Protein ApaG from Chromohalobacter salexigens presents a chemically mixed site. Its β-strands carry arginine and lysine side chains among aromatic and aliphatic ones, and its loops expose backbone groups. A binder has to cover the nonpolar surface while compensating the polar groups it cuts off from water.

Target sequence: MSELVEHIQVHVEPEYQAGESAPGDQRYVFSYTITVHNRSAHSIQLLARHWKITQSSGKVQEVRGKGVIGQQPLIGPGQQFRYTSRAVLDGPVGVMEGSYTCLDTTEQRAFEVPIAAFRLAGPNQVH

Starting binder: SLSPEERRFLRALIYLFKALAEDAIQAAARRASGGKEDELPADAYNQDDPEADRRSFQLYSRLLSNFLRQVSQ

Backbone model:
């Protein structure tokens, strides 16, 4: 039986924000633009997020909360939701990974959508 | 014992309640500190909205109740 999560795609485009960063103050700002594609025949609602942010120092931060950027978007069949948010690190390299918890509004069932780990890297860290 | 599918549903429900609780704790901490600051976690849910919290709690509780009824057969 095909699971709904197999039809939900998450694409992430991270970018270092030099103009908002201050390396001398250990402030490294990254934006990330996420697109959630609902390729299923059901409407889904993005209800909650869980992020794990690991810096190269080994420091780990976990984030949980309702929705994303103040929204719990309803994403219809074949539709997508795109948003941009920010993370501030105290070092030039980190990794983000996590999941969304969504509701299949047709079946009224909650399910998780994993988000594959992606790098946050400042300039001179891409080697 | 729960099936693999039932375990996944339960874990998703647990995550929903954890997210709701964490938002409420952080909102209370921000109010106590005077609301200054954008040191919010990634994708910050940047409002104190008790009505939305109440609606979320009601929805998640309904989902849990339905699940418990189904697995008690």

The 73-residue minibinder meets ApaG with two helices and the loop between them. All structures and binding effects described here are predicted by computation, and none is measured in the laboratory. Each mutant of the binder is compared with the parent sequence, meaning the best design up to that point.

## Lys18→Leu and Pro41→Asp

Lys18, in helix 1, lies against the like-charged Arg64 of ApaG, while Pro41, in the loop, touches target Val63. The mutant is about as likely to bind as the parent sequence, by the model, and is not kept. Leu18 still meets Arg64, and Asp41 adds a salt bridge to target Arg49 and a hydrogen bond to target Tyr32. Binder Asp43 loses some contacts, which may offset these gains.

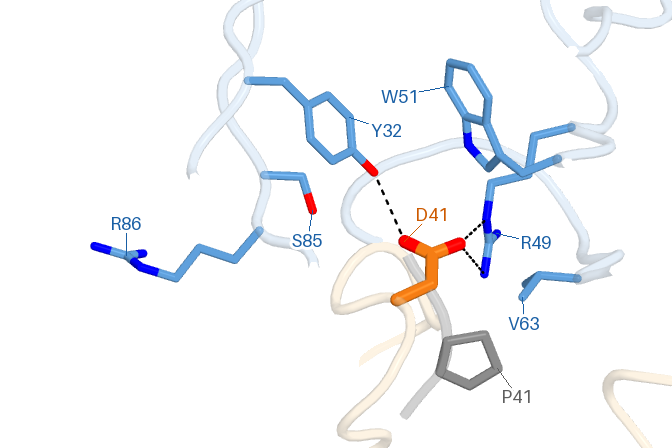
Pro41→Asp, with the old side chain in gray, the new one in orange, and target residues including Tyr32, Arg49 and Val63 in blue. Throughout, dashed lines are the polar contacts of just the one model drawn; the text goes by what most predictions agree on, which may be fewer bonds.

## Asp53→Ala

Asp53, in helix 2, forms a salt bridge with target Lys66. Alanine is predicted to destabilize the complex severely. No reliable binding arrangement emerges, which suggests that this charge pair helps position the binder.

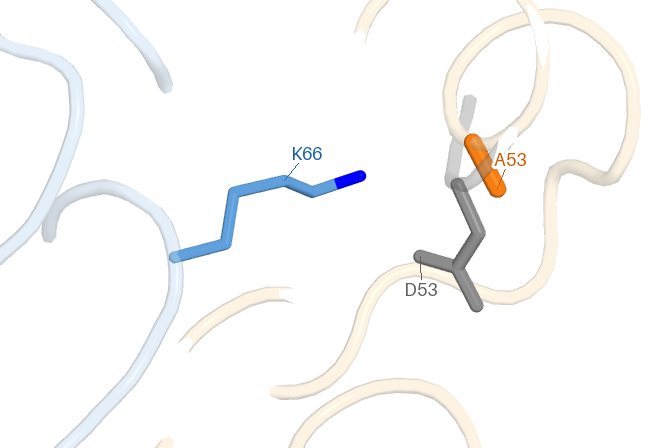
Asp53→Ala beside target Lys66.

## Gln26→Arg

Gln26, in helix 1, has no lasting contact with ApaG. With arginine here the design is more likely to bind, by the model, and becomes the parent sequence. Arg26 hydrogen-bonds to the backbone of target Arg64, while binder Glu22 gains a salt bridge to that residue's side chain. These links apparently outweigh placing a positive charge near target Arg49.

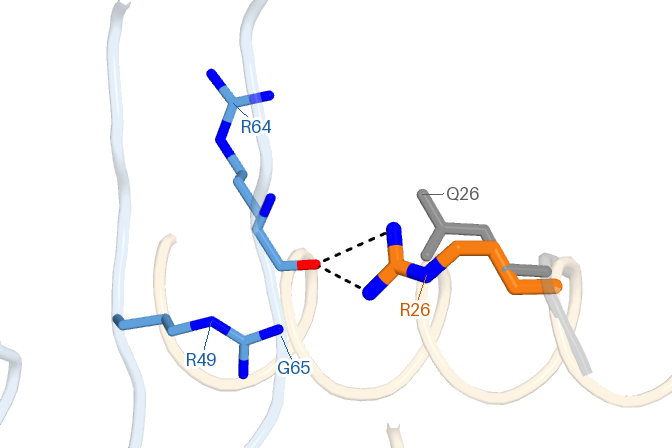
Gln26→Arg with target Arg49, Arg64 and Gly65.

## Pro41→Trp

Pro41 now rests against target Ile53, Gln61 and Val63. Tryptophan makes binding far less likely, by the model, and the binder cannot be placed with confidence. Since aspartate is tolerated in the earlier double mutant, the bulky indole is a likelier cause than the loss of proline.

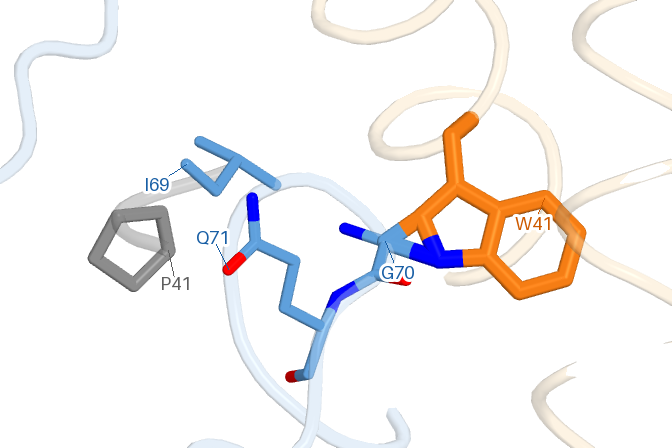
Pro41→Trp near target Ile69, Gly70 and Gln71, with the old binder overlaid on the new pose.

## Asp23→Glu and Asp43→Gln

Asp23, in helix 1, touches target Gly65 and engages both the backbone and the charge of target Lys66. In the loop, Asp43 pairs with target Arg49 and hydrogen-bonds to target Ser85. Together the substitutions are predicted to destabilize the complex greatly, leaving no trustworthy structure to inspect. Both lengthen a side chain and one removes a charge, so either could upset closely fitted polar contacts.

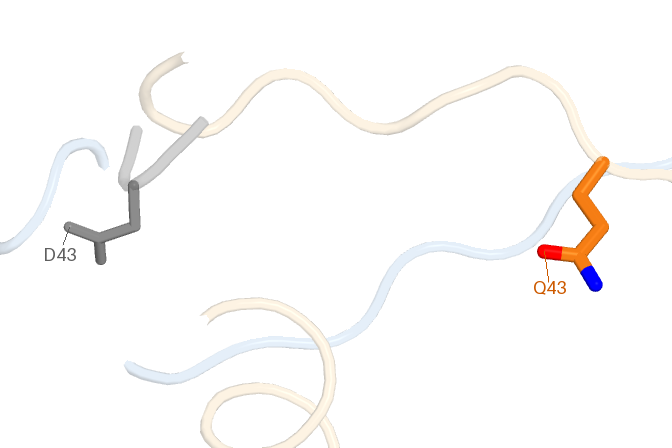
Asp43→Gln, with the old binder overlaid on the new pose and no target residue near enough to draw.

## Ala42→Pro

Ala42, in the loop, touches target Trp51. Proline is predicted to stabilize the complex and is carried forward. It contacts target Val63 and Met96, and its backbone hydrogen-bonds to target Arg49, while neighboring Asp43 settles back against target Tyr32 and Trp51. The ring probably adds nonpolar contact and restricts the loop to a suitable shape.

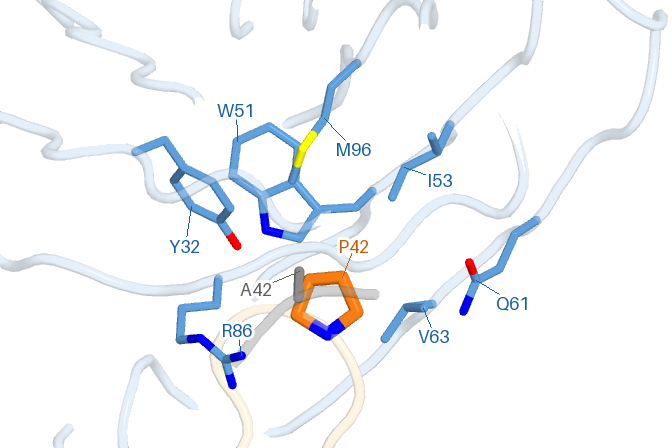
Ala42→Pro among target residues including Trp51, Val63 and Met96.

## Asp43→Ala

Asp43 now hydrogen-bonds to target Tyr32, Trp51, Tyr83 and Ser85, and lies against target Arg49 and Val68. The alanine mutant is less likely to bind, by the model. Ala43 makes only backbone hydrogen bonds, to target Arg49 and Arg86. A methyl group cannot accept hydrogen bonds as a carboxylate does, and evidently nothing here makes up the loss.

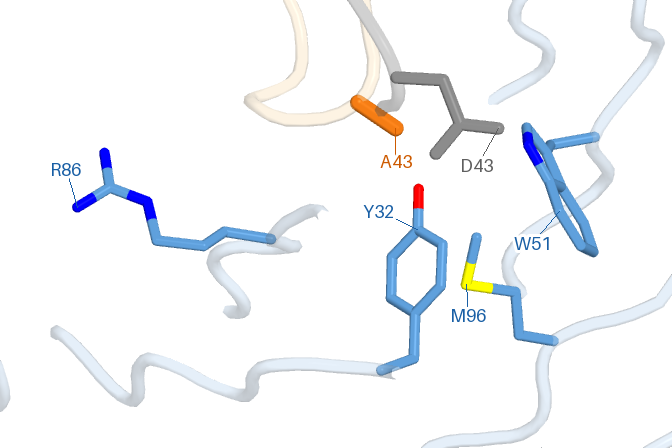
Asp43→Ala with target Tyr32, Trp51, Arg86 and Met96, the old binder overlaid on the new pose.

## Phe9→Glu, Leu13→Ile and Tyr15→Ala

Along helix 1, Phe9 touches target Arg109 and Ala110, Leu13 grazes Ala110, and Tyr15 lies against target Glu112. The combination is predicted to stabilize the complex, and all three substitutions enter the parent sequence. Glu9 stays against Arg109, while Ile13 and Ala15 hardly reach ApaG. An acid may suit that arginine, but the contacts do not clearly explain the gain or single out one substitution.

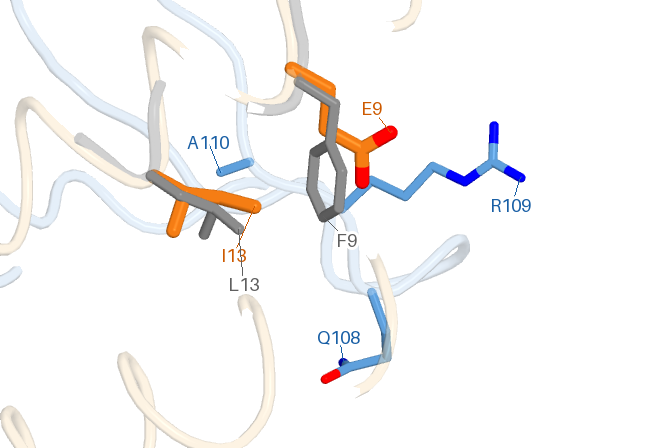
Phe9→Glu and Leu13→Ile beside target Gln108, Arg109 and Ala110.

## Phe17→Leu, Ala19→Val and Asp43→Gly

In helix 1, Phe17 has no consistent partner and Ala19 touches target Arg64 and Gly65. Asp43 holds its hydrogen-bond network in the loop. By the model, this mutant is less likely to bind. Leu17 remains out of contact, Val19 additionally reaches target Lys66, and Gly43 bonds only through its backbone. The lost network is a plausible cause, although binder Glu22 also loses its polar links to Arg64.

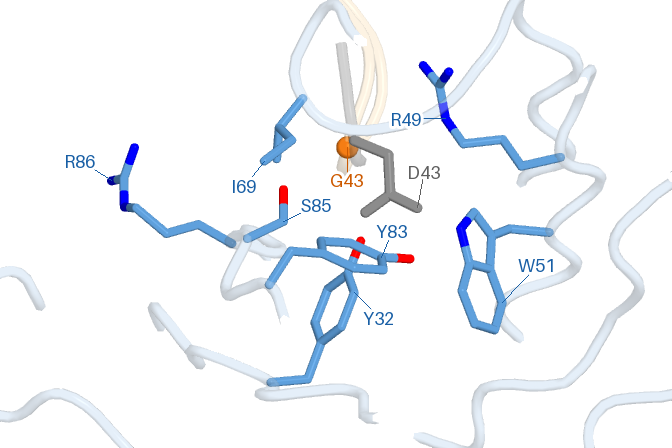
Asp43→Gly with target residues including Tyr32, Arg49, Trp51 and Ser85.

## Ala12→Val and Asp43→Gln

Ala12, in helix 1, sits against target Ala110 and Phe111, and Asp43 occupies the pocket around target Tyr32 and Trp51. The pair is predicted to destabilize the complex. Val12 keeps the same partners, but the binder shifts, and Gln43 hydrogen-bonds to target Gln61 and the backbone of target Val88. The longer, neutral side chain seems a poor match for the original pocket.

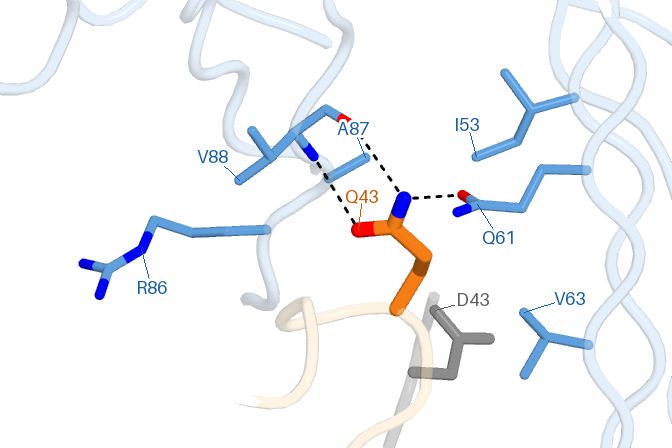
Asp43→Gln near target Ile53, Gln61, Ala87 and Val88, with the old binder overlaid on the new pose.

## Pro41→Asp

Pro41, which touches target Val63, is here replaced by aspartate with no accompanying change. Predicted stability is essentially unchanged, so proline stays. Asp41 trades that nonpolar contact for a salt bridge with target Arg49, apparently an even exchange.

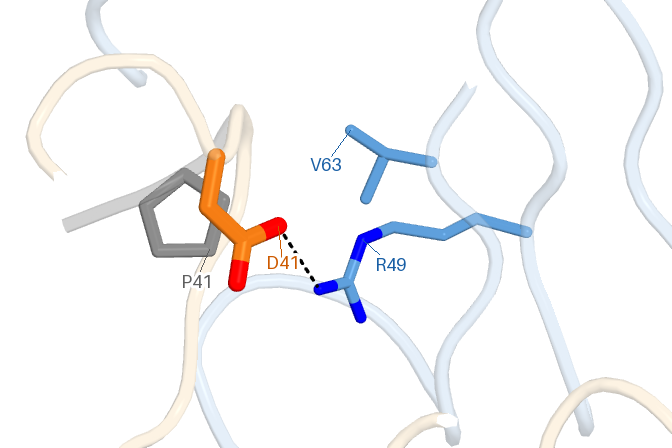
Pro41→Asp with target Arg49 and Val63.

## Pro42→Leu and Asp43→Phe

Pro42 lies against target Trp51, Val63 and Met96, next to the polar network of Asp43. The model finds this mutant about as likely to bind, and the parent sequence is retained. Phe43 makes only backbone hydrogen bonds, but Leu42 extends to target Ile53 and Ala87, and binder Asp23 and Glu39 gain salt bridges to target Lys66 and Arg86, respectively. These gains may compensate for the missing carboxylate.

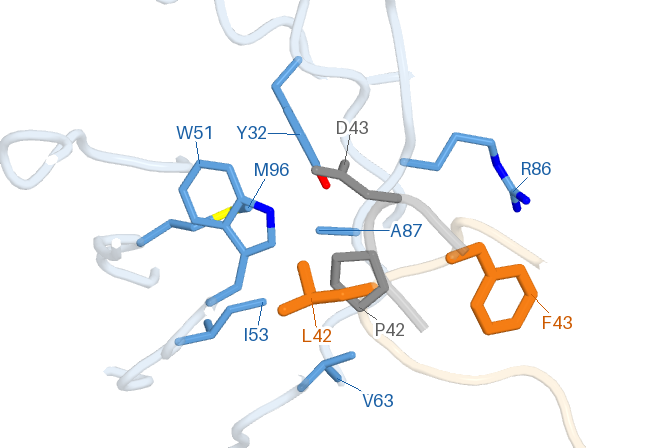
Pro42→Leu and Asp43→Phe among target residues including Trp51, Ile53, Arg86 and Met96.

## Ala12→Ile, Glu22→Ala and Asp43→Ile

Ala12 touches target Ala110 and Phe111, Glu22 bonds to the side chain and backbone of target Arg64, and Asp43 sits in its polar pocket. Binding becomes less likely, by the model. Ile12 additionally reaches target Glu112, Ala22 merely touches Arg64, and Ile43 lies against target Ile69 and Ser85. Lost polar bonds at binder positions 22 and 43 could both contribute.

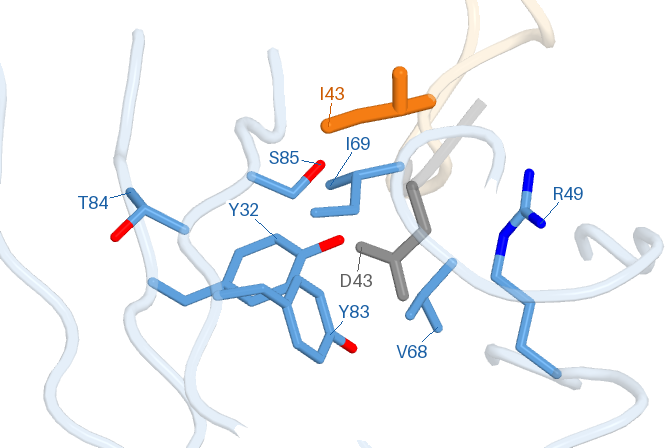
Asp43→Ile with target residues including Arg49, Ile69, Tyr83 and Ser85.

## Ala12→Asn, Asp23→Tyr and Leu63→Thr

Ala12 faces target Ala110 and Phe111, and Asp23 hydrogen-bonds to the backbone of target Lys66. Leu63, in helix 2, just brushes target Leu103, Gln108 and Ala110. These substitutions are predicted to destabilize the complex strongly. Asn12 adds contact with target Glu112 and Thr63 remains marginal, but Tyr23 finds no steady partner, and binder Leu20 also leaves Lys66. Losing hold of Lys66 is a likely cause, though no substitution is tested alone.

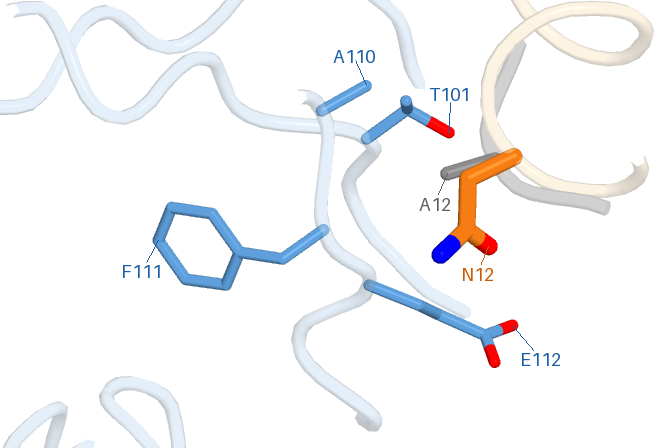
Ala12→Asn with target Thr101, Ala110, Phe111 and Glu112.

## Ser56→Thr

Ser56, in helix 2, lightly touches target Lys66 and Gln72. Threonine is predicted neither to stabilize nor to destabilize the complex appreciably, and is not adopted. It only skims Lys66, so its extra methyl group probably has little to engage.

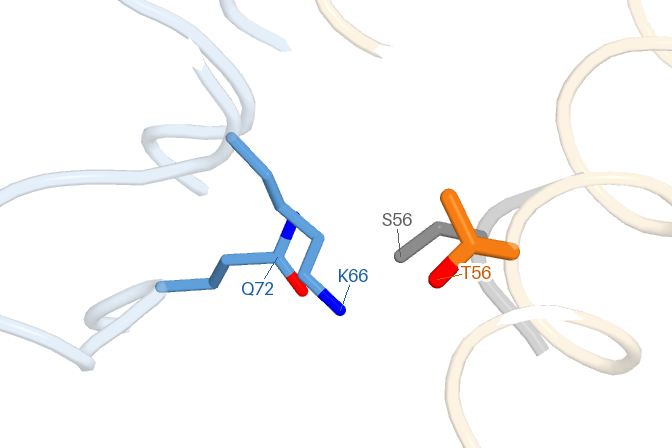
Ser56→Thr near target Lys66 and Gln72.

## Tyr45→Asp and Asn46→Gly

In the loop, Tyr45 rests on target Ile69 and Gly70, while Asn46 has no regular contact. This mutant is more likely to bind, by the model, and both substitutions are kept. Asp45 touches the same residues and Gly46 none, so contacts do not explain the gain. An added negative charge near a basic surface, or greater backbone freedom at glycine, might help.

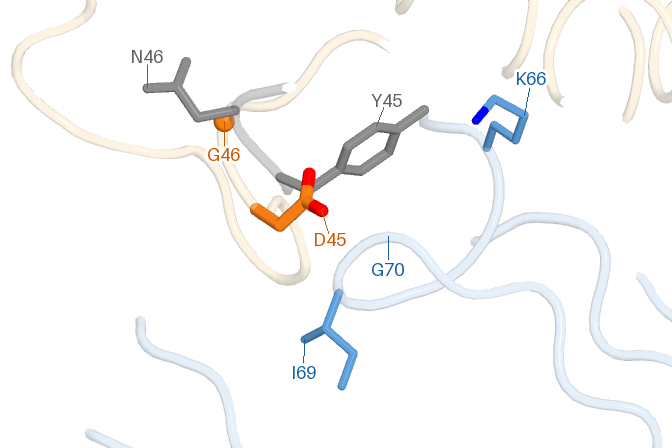
Tyr45→Asp and Asn46→Gly with target Lys66, Ile69 and Gly70.

## What the predictions favor

The best design combines Gln26→Arg, Ala42→Pro, Phe9→Glu, Leu13→Ile, Tyr15→Ala, Tyr45→Asp and Asn46→Gly. By the model, it is far more likely to bind than the starting binder, and its interface is confidently predicted.

Final sequence: SLSPEERRELRAIIALFKALAEDAIRAAARRASGGKEDELPPDADGQDDPEADRRSFQLYSRLLSNFLRQVSQ

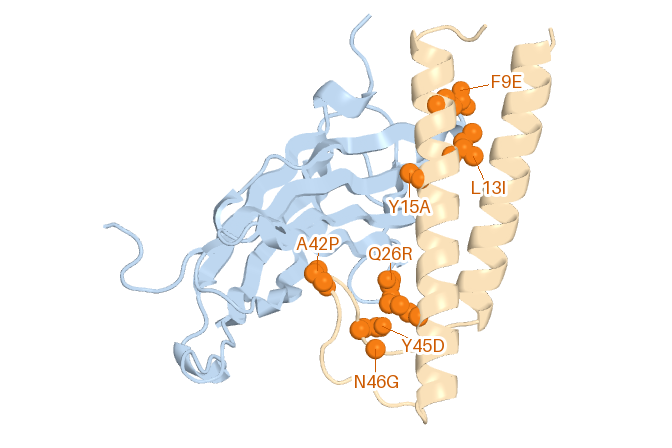
The final complex, with the target in pale blue, the binder in pale orange, and side chains that differ from the start as orange spheres.

The predictions favor a binder that engages the target strand from Arg64 to Lys66 through both charge and backbone. The clearest requirement is an acid at binder position 53, opposite Lys66. From helix 1, Glu22, Asp23 and Arg26 hydrogen-bond to the same strand, though only Arg26 is tested alone. Binder Ala12, Leu16, Leu59 and Leu63 supply nonpolar contact.

In the binder's loop, the predictions favor proline at 42, against target Trp51, Val63 and Met96, and a short carboxylate at 43, among the hydrogen-bond donors of target Tyr32, Trp51, Tyr83 and Ser85. Position 41 accepts proline or aspartate. The changes to avoid are tryptophan at 41, removal of the acid at 53 and, less certainly, larger residues at 23. Replacing Asp43 is also disfavored, breaking even only when phenylalanine there is paired with Leu42.